# Substitutions in a minibinder against a Solitalea ATPase

Target, an ATPase from Solitalea (possibly a single domain of it): MNKVSYKTEINAPTEKVWSVLWEDKTYRDWSGVFHPENHIVSDWEVGGRILFVDNKGNGAFAQIIENTPNEFMSFKHLGWVGDWKELPLDYEVTINGKVMRWTEVTESYLLHEKNGITTLTVEMVGPKSDWEEYGNVVYPKALQRVKDLAEMN

Starting minibinder: MERRRIDLDLDSDSGDPGSGLSRLKRLIKQMLEAIEELEDDPDEARILFSMLIQIIMDYVGLYLQDLEEDEEAIREIVEEAEEEFDRLMEARR

In silico complex, binder last:
Amino acid sequence: MNKVSYKTEINAPTEKVWSVLWEDKTYRDWSGVFHPENHIVSDWEVGGRILFVDNKGNGAFAQIIENTPNEFMSFKHLGWVGDWKELPLDYEVTINGKVMRWTEVTESYLLHEKNGITTLTVEMVGPKSDWEEYGNVVYPKALQRVKDLAEMN
Amino acid sequence: MERRRIDLDLDSDSGDPGSGLSRLKRLIKQMLEAIEELEDDPDEARILFSMLIQIIMDYVGLYLQDLEEDEEAIREIVEEAEEEFDRLMEARR
């Protein structure tokens, strides 16, 4: 199991950062660095599904492990979504020797407020695959956008 | 649950002047061939097509960085792949 972590300090309360992270309008904005038109479809229940999809129904799905408002969100990636359907887990893809896999990756968002500043920590834990290199490229950009949105008045 | 494997490989580089784009085209060709061999059901084939396109685009962004400035060419190649896939599915009906 490998682990990567990304942090940013945001001059806004946790309630504001939390709303930027998970409300539809701002989620579409900051998560657009991953995929154009990316948005969430979920009932937000622990143990339930959370889908990260574009307007054509293509993307990924996970199971929510923890949802503690203004403090902690965690979900475990389960697979891919194609044409609005969860894809079976019966395919393992390798491109030029690189394993392209996100199943079993846990992605967690932790908020901690001190002296009016929120520290947002994003942690990813999973078996070795492409998600580490992807994360290092994309999450710093995504978190900067979350910071910009949360500090906007 | 039995897991099928799909291995896409750039070993047989054909040597095109725009070699990054030719590598993408080769991955897509292999993808379409794999779909034809693995899924007879058009609905399941479409889902597999969507998955593999997403995975190939992730691979391109991470490992074929010489392509990142060719966004229009990449878009055209993906659109052509979607058209070819649609033709293959229509022919099966």
């Amino acid at each position: 199991m490998n682990k990567v972590s990304y942090k940013t300090e945001i001059n806004a309360p946790t309630e504001k950062v939390w709303s930027v992270l998970w409300e539809d309008k701002t989620y579409r904005d900051w998560s657009g660095v991953f995929h154009p038109e990316n948005h969430i479809v979920s009932d937000w229940e622990v143990g339930g599904r959370i889908l990260f999809v574009d307007n054509k129904g293509n993307g990924a799905f996970a199971q929510i492990i923890e949802n503690t408002p203004n403090e902690f969100m965690s979900f475990k990636h389960l697979g891919w979504v194609g044409d609005w359907k969860e894809l079976p887990l019966d395919y393992e893809v390798t491109i030029n020797g690189k394993v392209m896999r996100w199943t079993e990756v846990t992605e967690s968002y932790l908020l901690h407020e001190k002296n009016g500043i929120t520290t947002l920590t994003v942690e990813m834990v999973g078996p070795k695959s492409d998600w580490e290199e992807y994360g290092n490229v994309v999450y710093p950009k995504a978190l900067q956008r979350v910071k910009d949105l949360a500090e906007m008045n | 649950m039995e897991r099928r494997r799909i291995d896409l490989d750039l070993d047989s580089d054909s040597g095109d002047p725009g070699s990054g784009l030719s590598r993408l085209k080769r991955l897509i060709k292999q993808m379409l061939e794999a779909i034809e061999e693995l899924e007879d059901d058009p609905d399941e084939a479409r889902i597999l097509f969507s998955m593999l396109i997403q995975i190939i685009m992730d691979y391109v962004g991470l490992y074929l960085q010489d392509l990142e400035e060719d966004e229009e060419a990449i878009r055209e190649i993906v659109e052509e792949a979607e058209e070819e896939f649609d033709r293959l599915m229509e022919a099966r009906r």

All structures and outcomes below are computational predictions, and none is an experimental measurement.

## Trial 1: L10A + L48F

With L10A + L48F, predicted binding is far weaker than in the starting design, which remains the running best. Binder Leu10 originally rests against target Asn96, and helical Leu48 against target Tyr91. The variant cannot be placed reliably. A phenyl ring may crowd Tyr91, but the two effects are not separated.

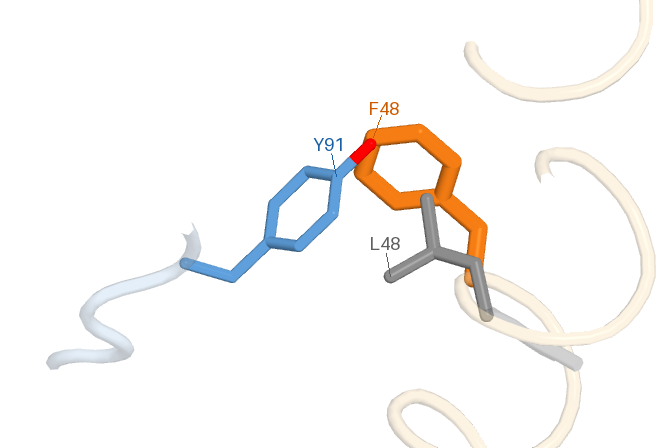
L48F near target Tyr91, overlaid on the earlier pose, with the old side chain gray, the new one orange and target residues blue. The close-ups each come from a single predicted structure, whose polar contacts are dashed; the text counts only contacts that most of the models share.

## Trial 2: D43S + R46Q + I55Y

D43S + R46Q + I55Y ranks higher and becomes the running best. All lie in the binder's second helix. Ser43 hydrogen-bonds to target Lys85, where aspartate had no stable contact, and Gln46 settles against target Gly82 and Asp83, the latter only grazed by arginine.

Tyr55 retains isoleucine's contacts with target Trp80, Val93 and Met100, extends to Arg101 and Trp102, and hydrogen-bonds to the Trp102 backbone. A ring with a polar tip plausibly suits this largely hydrophobic site, though the credit is shared.

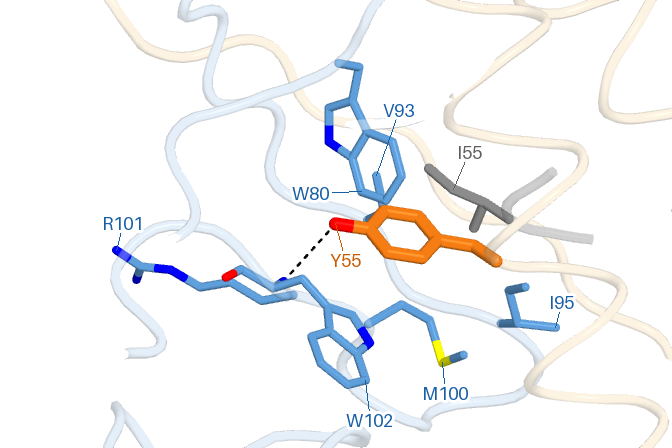
I55Y with target Trp80, Val93, Met100, Arg101 and Trp102.

## Trial 3: L8Y + M51F + Y63L

L8Y + M51F + Y63L brings a large predicted loss, with no dependable pose. In the running best, binder Leu8 pairs its backbone with target Thr94 and Asn96 and contacts Ile95, while Met51 lies against target Trp80, Tyr91 and Val93. Rigid rings may fit these sites poorly. Leucine also cannot reproduce binder Tyr63's hydrogen bond to target Glu133.

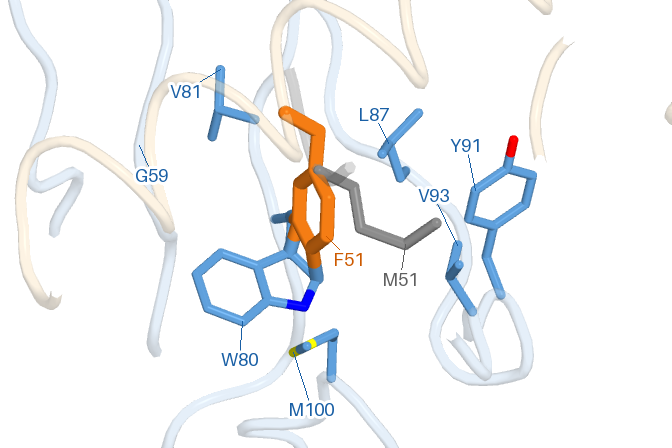
M51F with target Trp80, Tyr91 and Val93.

## Trial 4: R5M + L52H + Y63I

The R5M + L52H + Y63I variant is a much poorer predicted binder, and its placement is uncertain. It removes the groups behind binder Arg5's salt bridge to target Glu92 and binder Tyr63's hydrogen bond to target Glu133. Polar histidine also replaces the leucine facing target Val93, which could be costly on a hydrophobic surface.

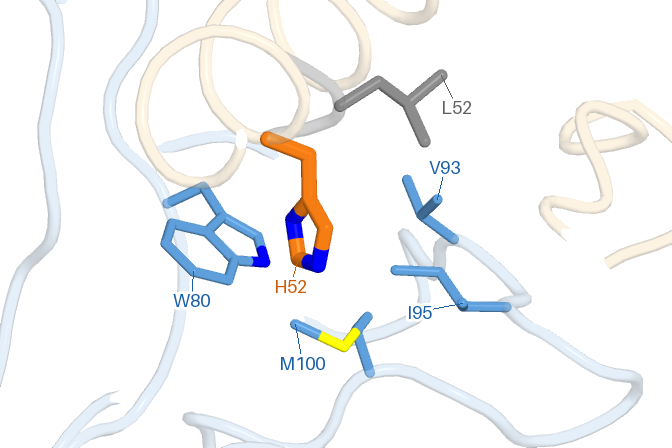
L52H with target Trp80, Val93, Ile95 and Met100.

## Trial 5: R4F + L8F + D58L

R4F + L8F + D58L ranks far lower. Both phenylalanines keep the binder's strand paired with the target, adding contacts to target Leu89 and Val93, respectively. However, binder position 4 loses its hydrogen bond to target Tyr91, and position 58 its bond to target Trp102. Binder Leu52 and Tyr55 also part from target Val93 and Trp80, respectively, so the added bulk may disturb the helix's fit.

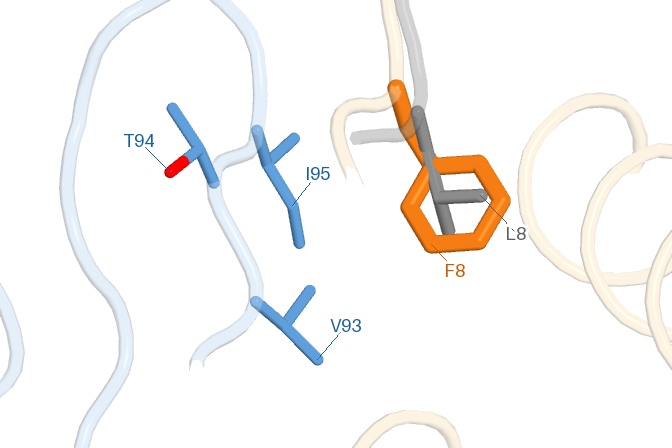
L8F with target Val93, Thr94 and Ile95.

## Trial 6: D11Y + I47N + D58F

D11Y + I47N + D58F is expected to be a far weaker binder. Binder Tyr11 finds no lasting partner. Where Ile47 touched target Trp80, Gly82, Lys85 and Leu87, polar Asn47 retains only Leu87. Binder Phe58 lies against target Met100, Trp102 and Tyr134 but lacks aspartate's hydrogen bond to Trp102. Binder Ser50 also loses its bonds to the target backbone.

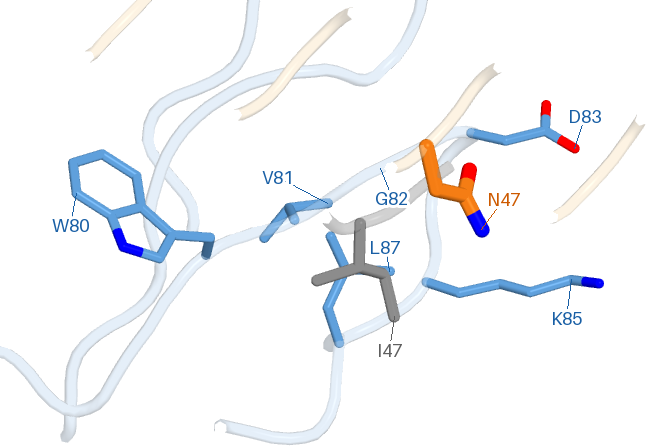
I47N with target Trp80, Gly82, Lys85 and Leu87.

## Trial 7: I47A + G61A

I47A + G61A gives a predicted gain, and both substitutions enter the running best. Binder Ala47 gives up target Gly82 and Lys85 but holds Trp80 and Leu87, suggesting that a small nonpolar group suffices. Binder Ala61 only skims target Val137 and Val138, which glycine did not reach. Alanine favors helices more than either residue it replaces, so stabilization may contribute.

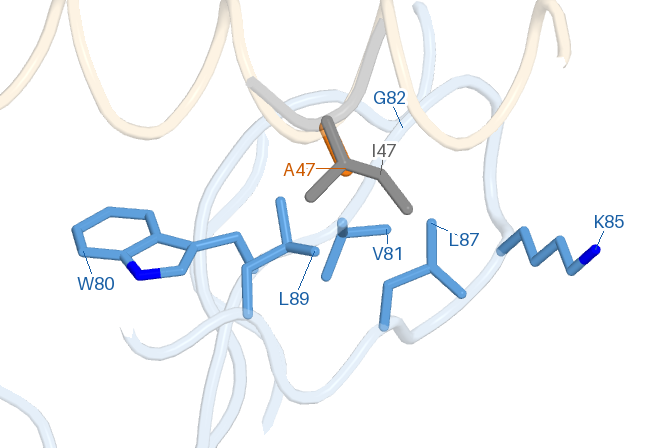
I47A with target Trp80, Gly82, Lys85 and Leu87.

## Trial 8: S43D + Q54M + Y63M

Predicted binding is weaker with S43D + Q54M + Y63M, and the binder shifts position. Asp43 scarcely meets target Lys85 despite their opposite charges. Binder Met54 spreads onto target Asn58 and Gly59 but loses glutamine's hydrogen bond to His35. Binder Met63 trades tyrosine's bond to target Glu133 for packing against Glu133, Tyr134 and Val137. The broader contact apparently does not compensate.

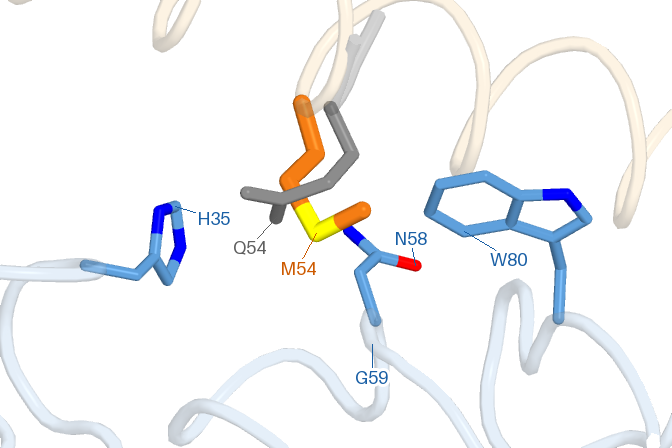
Q54M with target His35, Asn58, Gly59 and Trp80, the old binder overlaid on the new pose.

## Trial 9: Q54F + L62G

Q54F + L62G ranks far lower and yields no trustworthy pose. Phenylalanine cannot supply binder Gln54's hydrogen bond to target His35. Glycine removes the binder side chain that rested on target Glu133, Tyr134 and Val137, and may also loosen the helix.

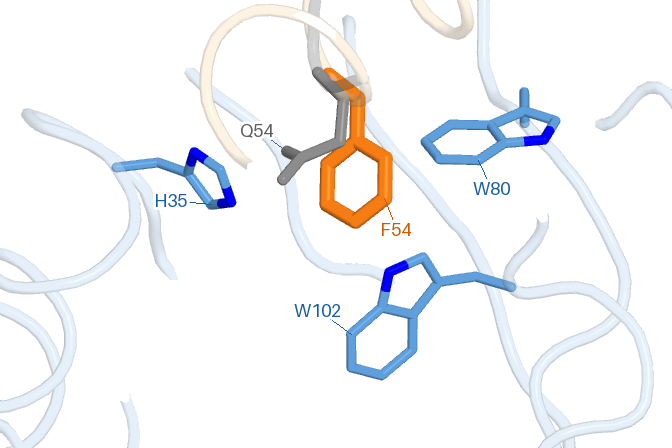
Q54F with target His35, Trp80 and Trp102, overlaid on the earlier pose.

## Trial 10: Q54F + Y63M

Q54F + Y63M ranks about level with the running best and is not adopted. Binder Phe54 leaves target His35 and sits against Trp80 and Trp102, while Met63 has no persistent contact. Aromatic packing may offset the lost hydrogen bonds. Since Q54F is tolerated here, L62G is the likelier cause of the loss in trial 9.

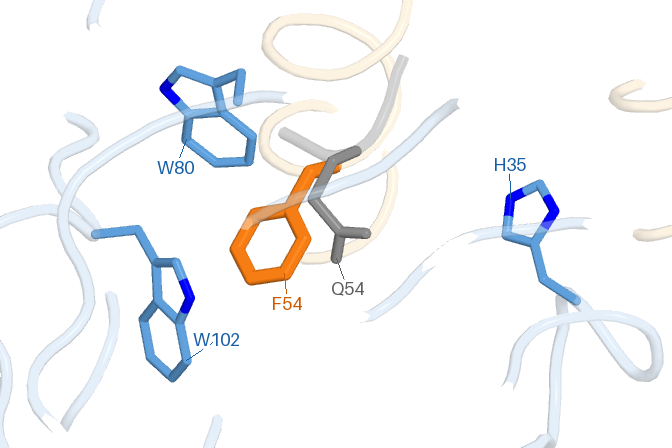
Q54F with target His35, Trp80 and Trp102.

## Trial 11: L8R + D58N + R75Y

A large predicted loss follows L8R + D58N + R75Y. Binder Arg8 preserves backbone pairing but loses leucine's hydrophobic contact with target Ile95. Binder Asn58 avoids aspartate's charge repulsion with target Asp130 and hydrogen-bonds to it, giving up Trp102. Binder Tyr75 newly reaches target Val33 and Phe34. Lost packing at Ile95 may outweigh these additions.

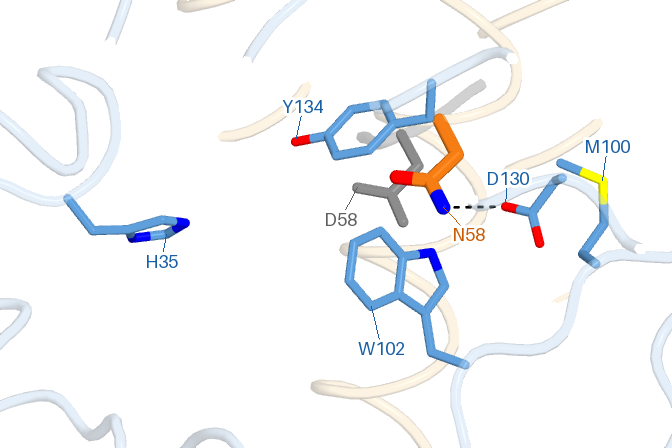
D58N with target Trp102, Asp130 and Tyr134.

## Trial 12: R3M + L27N + L38Q

R3M + L27N + L38Q is a far poorer predicted binder, without a reliable pose. Methionine cannot form binder Arg3's salt bridge to target Asp90. In the binder's first helix, polar residues replace Leu27, which contacts target Ile95, and Leu38, which brushes target Tyr91. These changes could weaken the fold as well as the interface.

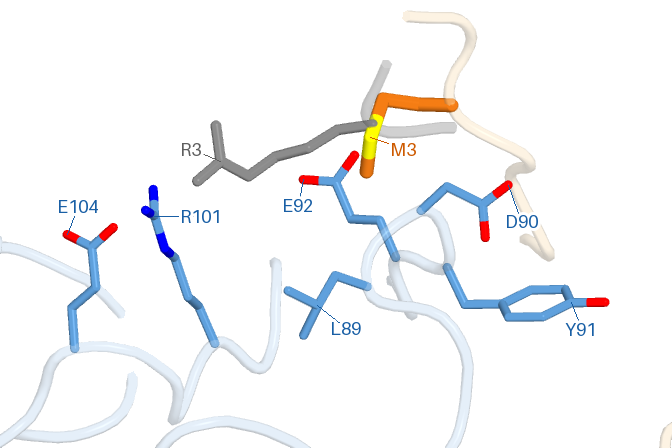
R3M with target Asp90, Glu92 and Arg101.

## Trial 13: L27F + A61N

L27F + A61N ranks lower. Binder Phe27 keeps target Ile95 and adds Asn96, while Asn61, like alanine, only grazes the target helix, here at Tyr134 and Val137. The contacts do not explain the decline, although asparagine's low helix propensity might.

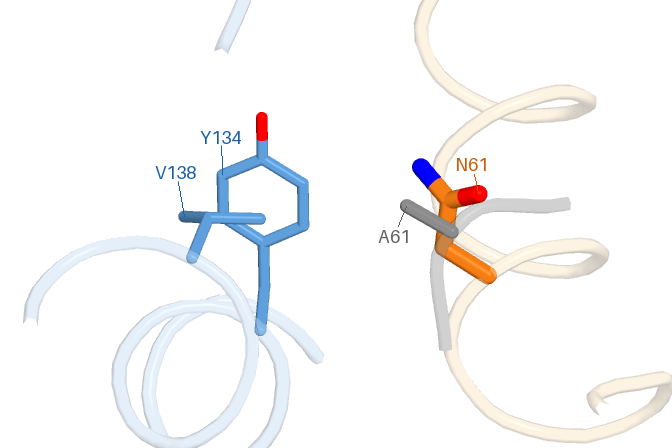
A61N with target Tyr134 and Val138.

## Trial 14: D40N + S43D + L52K

With D40N + S43D + L52K, predicted binding is much weaker and the pose is unresolved. Binder Asp40 had no regular partner, and Ser43 lay against target Lys85. Lysine replaces binder Leu52 opposite target Val93, and burying a charge there is a plausible, though unisolated, cause.

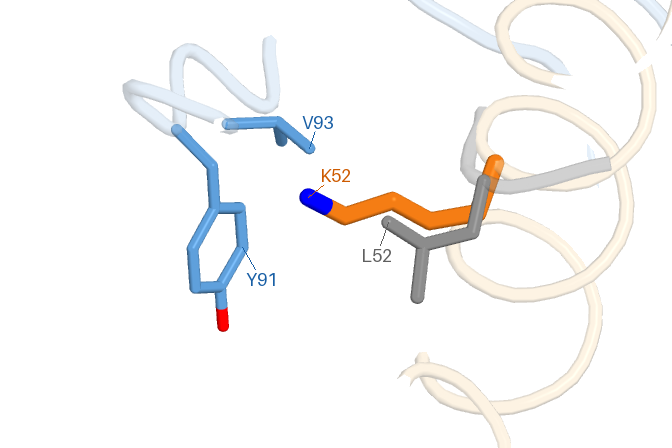
L52K with target Tyr91 and Val93, overlaid on the earlier pose.

## Trial 15: R3H + M57Q + Y63Q

R3H + M57Q + Y63Q produces a large predicted loss. Binder His3 still touches target Asp90, but the salt bridge is gone. Binder Gln57 makes only a marginal new contact with target His35, and Gln63 abandons target Lys98 and Glu133. Because trial 10 tolerates losing Tyr63, the missing salt bridge is a reasonable suspect.

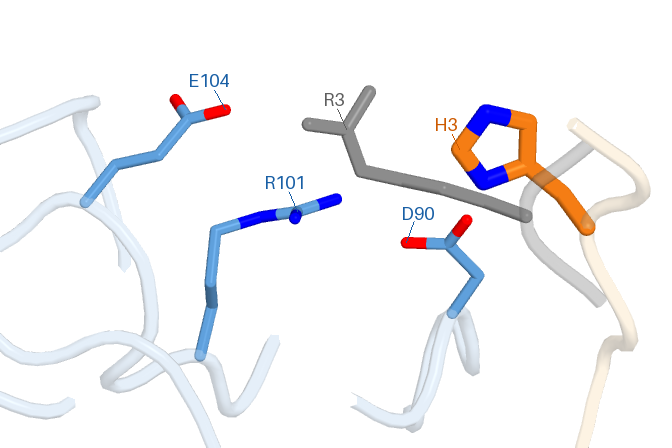
R3H with target Asp90, Arg101 and Glu104.

## Trial 16: R4E + L8Y + D9L

The R4E + L8Y + D9L variant ranks far lower and cannot be positioned with confidence. Glutamate replaces binder Arg4, which hydrogen-bonds to target Tyr91, putting negative charge near target Asp90 and Glu92. Tyrosine may overfill binder Leu8's site beside target Ile95. Binder Asp9 had only a glancing contact with target Asn96.

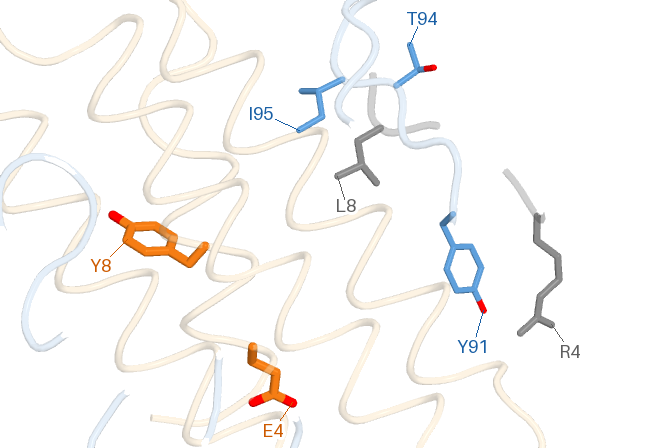
R4E + L8Y with target Tyr91, Thr94 and Ile95, overlaid on the earlier pose.

## Trial 17: R5T + L10A + R23K

R5T + L10A + R23K is a better predicted binder and becomes the running best. Binder Thr5 forfeits the salt bridge to target Glu92, but threonine favors strands. Binder Ala10 exchanges packing on target Asn96 for a backbone hydrogen bond, and neighboring Asp11 also bonds to Asn96. Binder position 23 remains out of contact. Tolerance of L10A here points to L48F as the likelier problem in trial 1.

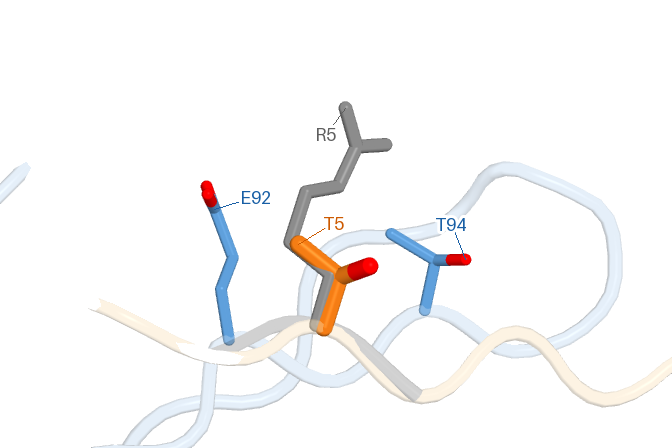
R5T with target Glu92 and Thr94.

## Trial 18: L8V + L48Y + Q54I

Predicted binding is far weaker with L8V + L48Y + Q54I, and no credible pose emerges. Valine shortens the binder side chain facing target Ile95, and isoleucine cannot hydrogen-bond to target His35. Tyrosine replaces binder Leu48 against target Leu89 and Tyr91, where a ring may again be too bulky.

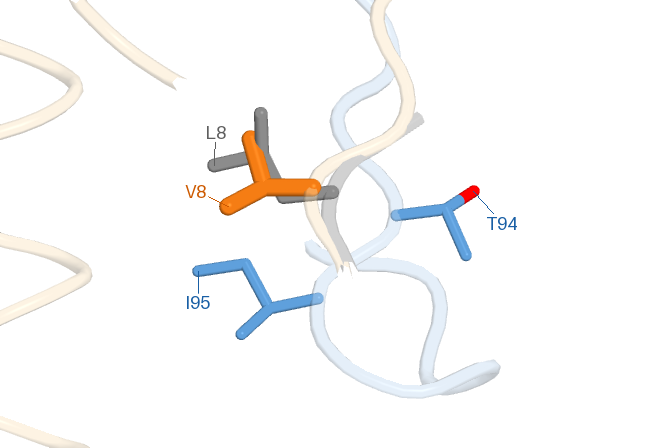
L8V with target Thr94 and Ile95.

## Final design and what the predictions favor

The best design comes from trial 17. It carries R5T + L10A + R23K + D43S + R46Q + I47A + I55Y + G61A, ranks far above the start and has a confidently predicted interface.

Final sequence: MERRTIDLDADSDSGDPGSGLSKLKRLIKQMLEAIEELEDDPSEAQALFSMLIQYIMDYVALYLQDLEEDEEAIREIVEEAEEEFDRLMEARR

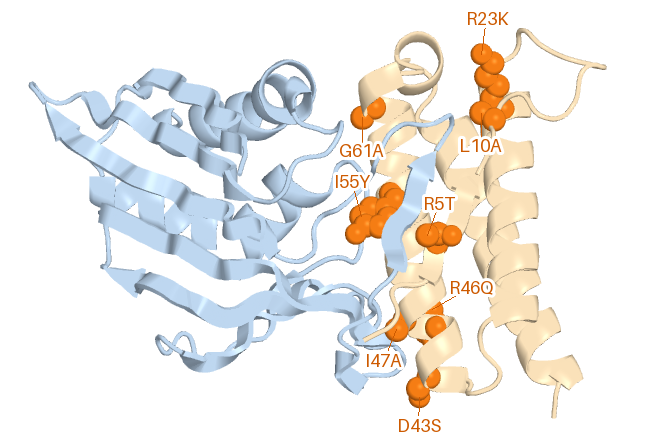
The final complex, with the target pale blue, the binder pale orange and side chains that differ from the start as orange spheres.

The predictions favor a binder strand whose residues 4, 6 and 8 pair with target Glu92, Thr94 and Asn96. Around it, they favor binder Arg3 beside target Asp90, Arg4 on Tyr91, and leucines 8 and 27 on Ile95.

The binder's second helix covers a hydrophobic surface including target Trp80, Leu87, Tyr91 and Val93. Favored binder residues are alanine at 47 and 61, leucine at 48 and 52, methionine at 51 and tyrosine at 55, with Leu62 against the target helix. Binder Ser50, Gln54 and Asp58 supply hydrogen bonds, and Ser43 and Gln46 line the edge. Binder positions 54 and 63 tolerate some change.

Lower-ranked variants argue against rings at binder positions 8, 48 and 51, polar or charged residues at 27, 47 and 52, glycine at 62, and replacing Arg3 or Asp58. Because every trial combines substitutions, these individual preferences remain inferences.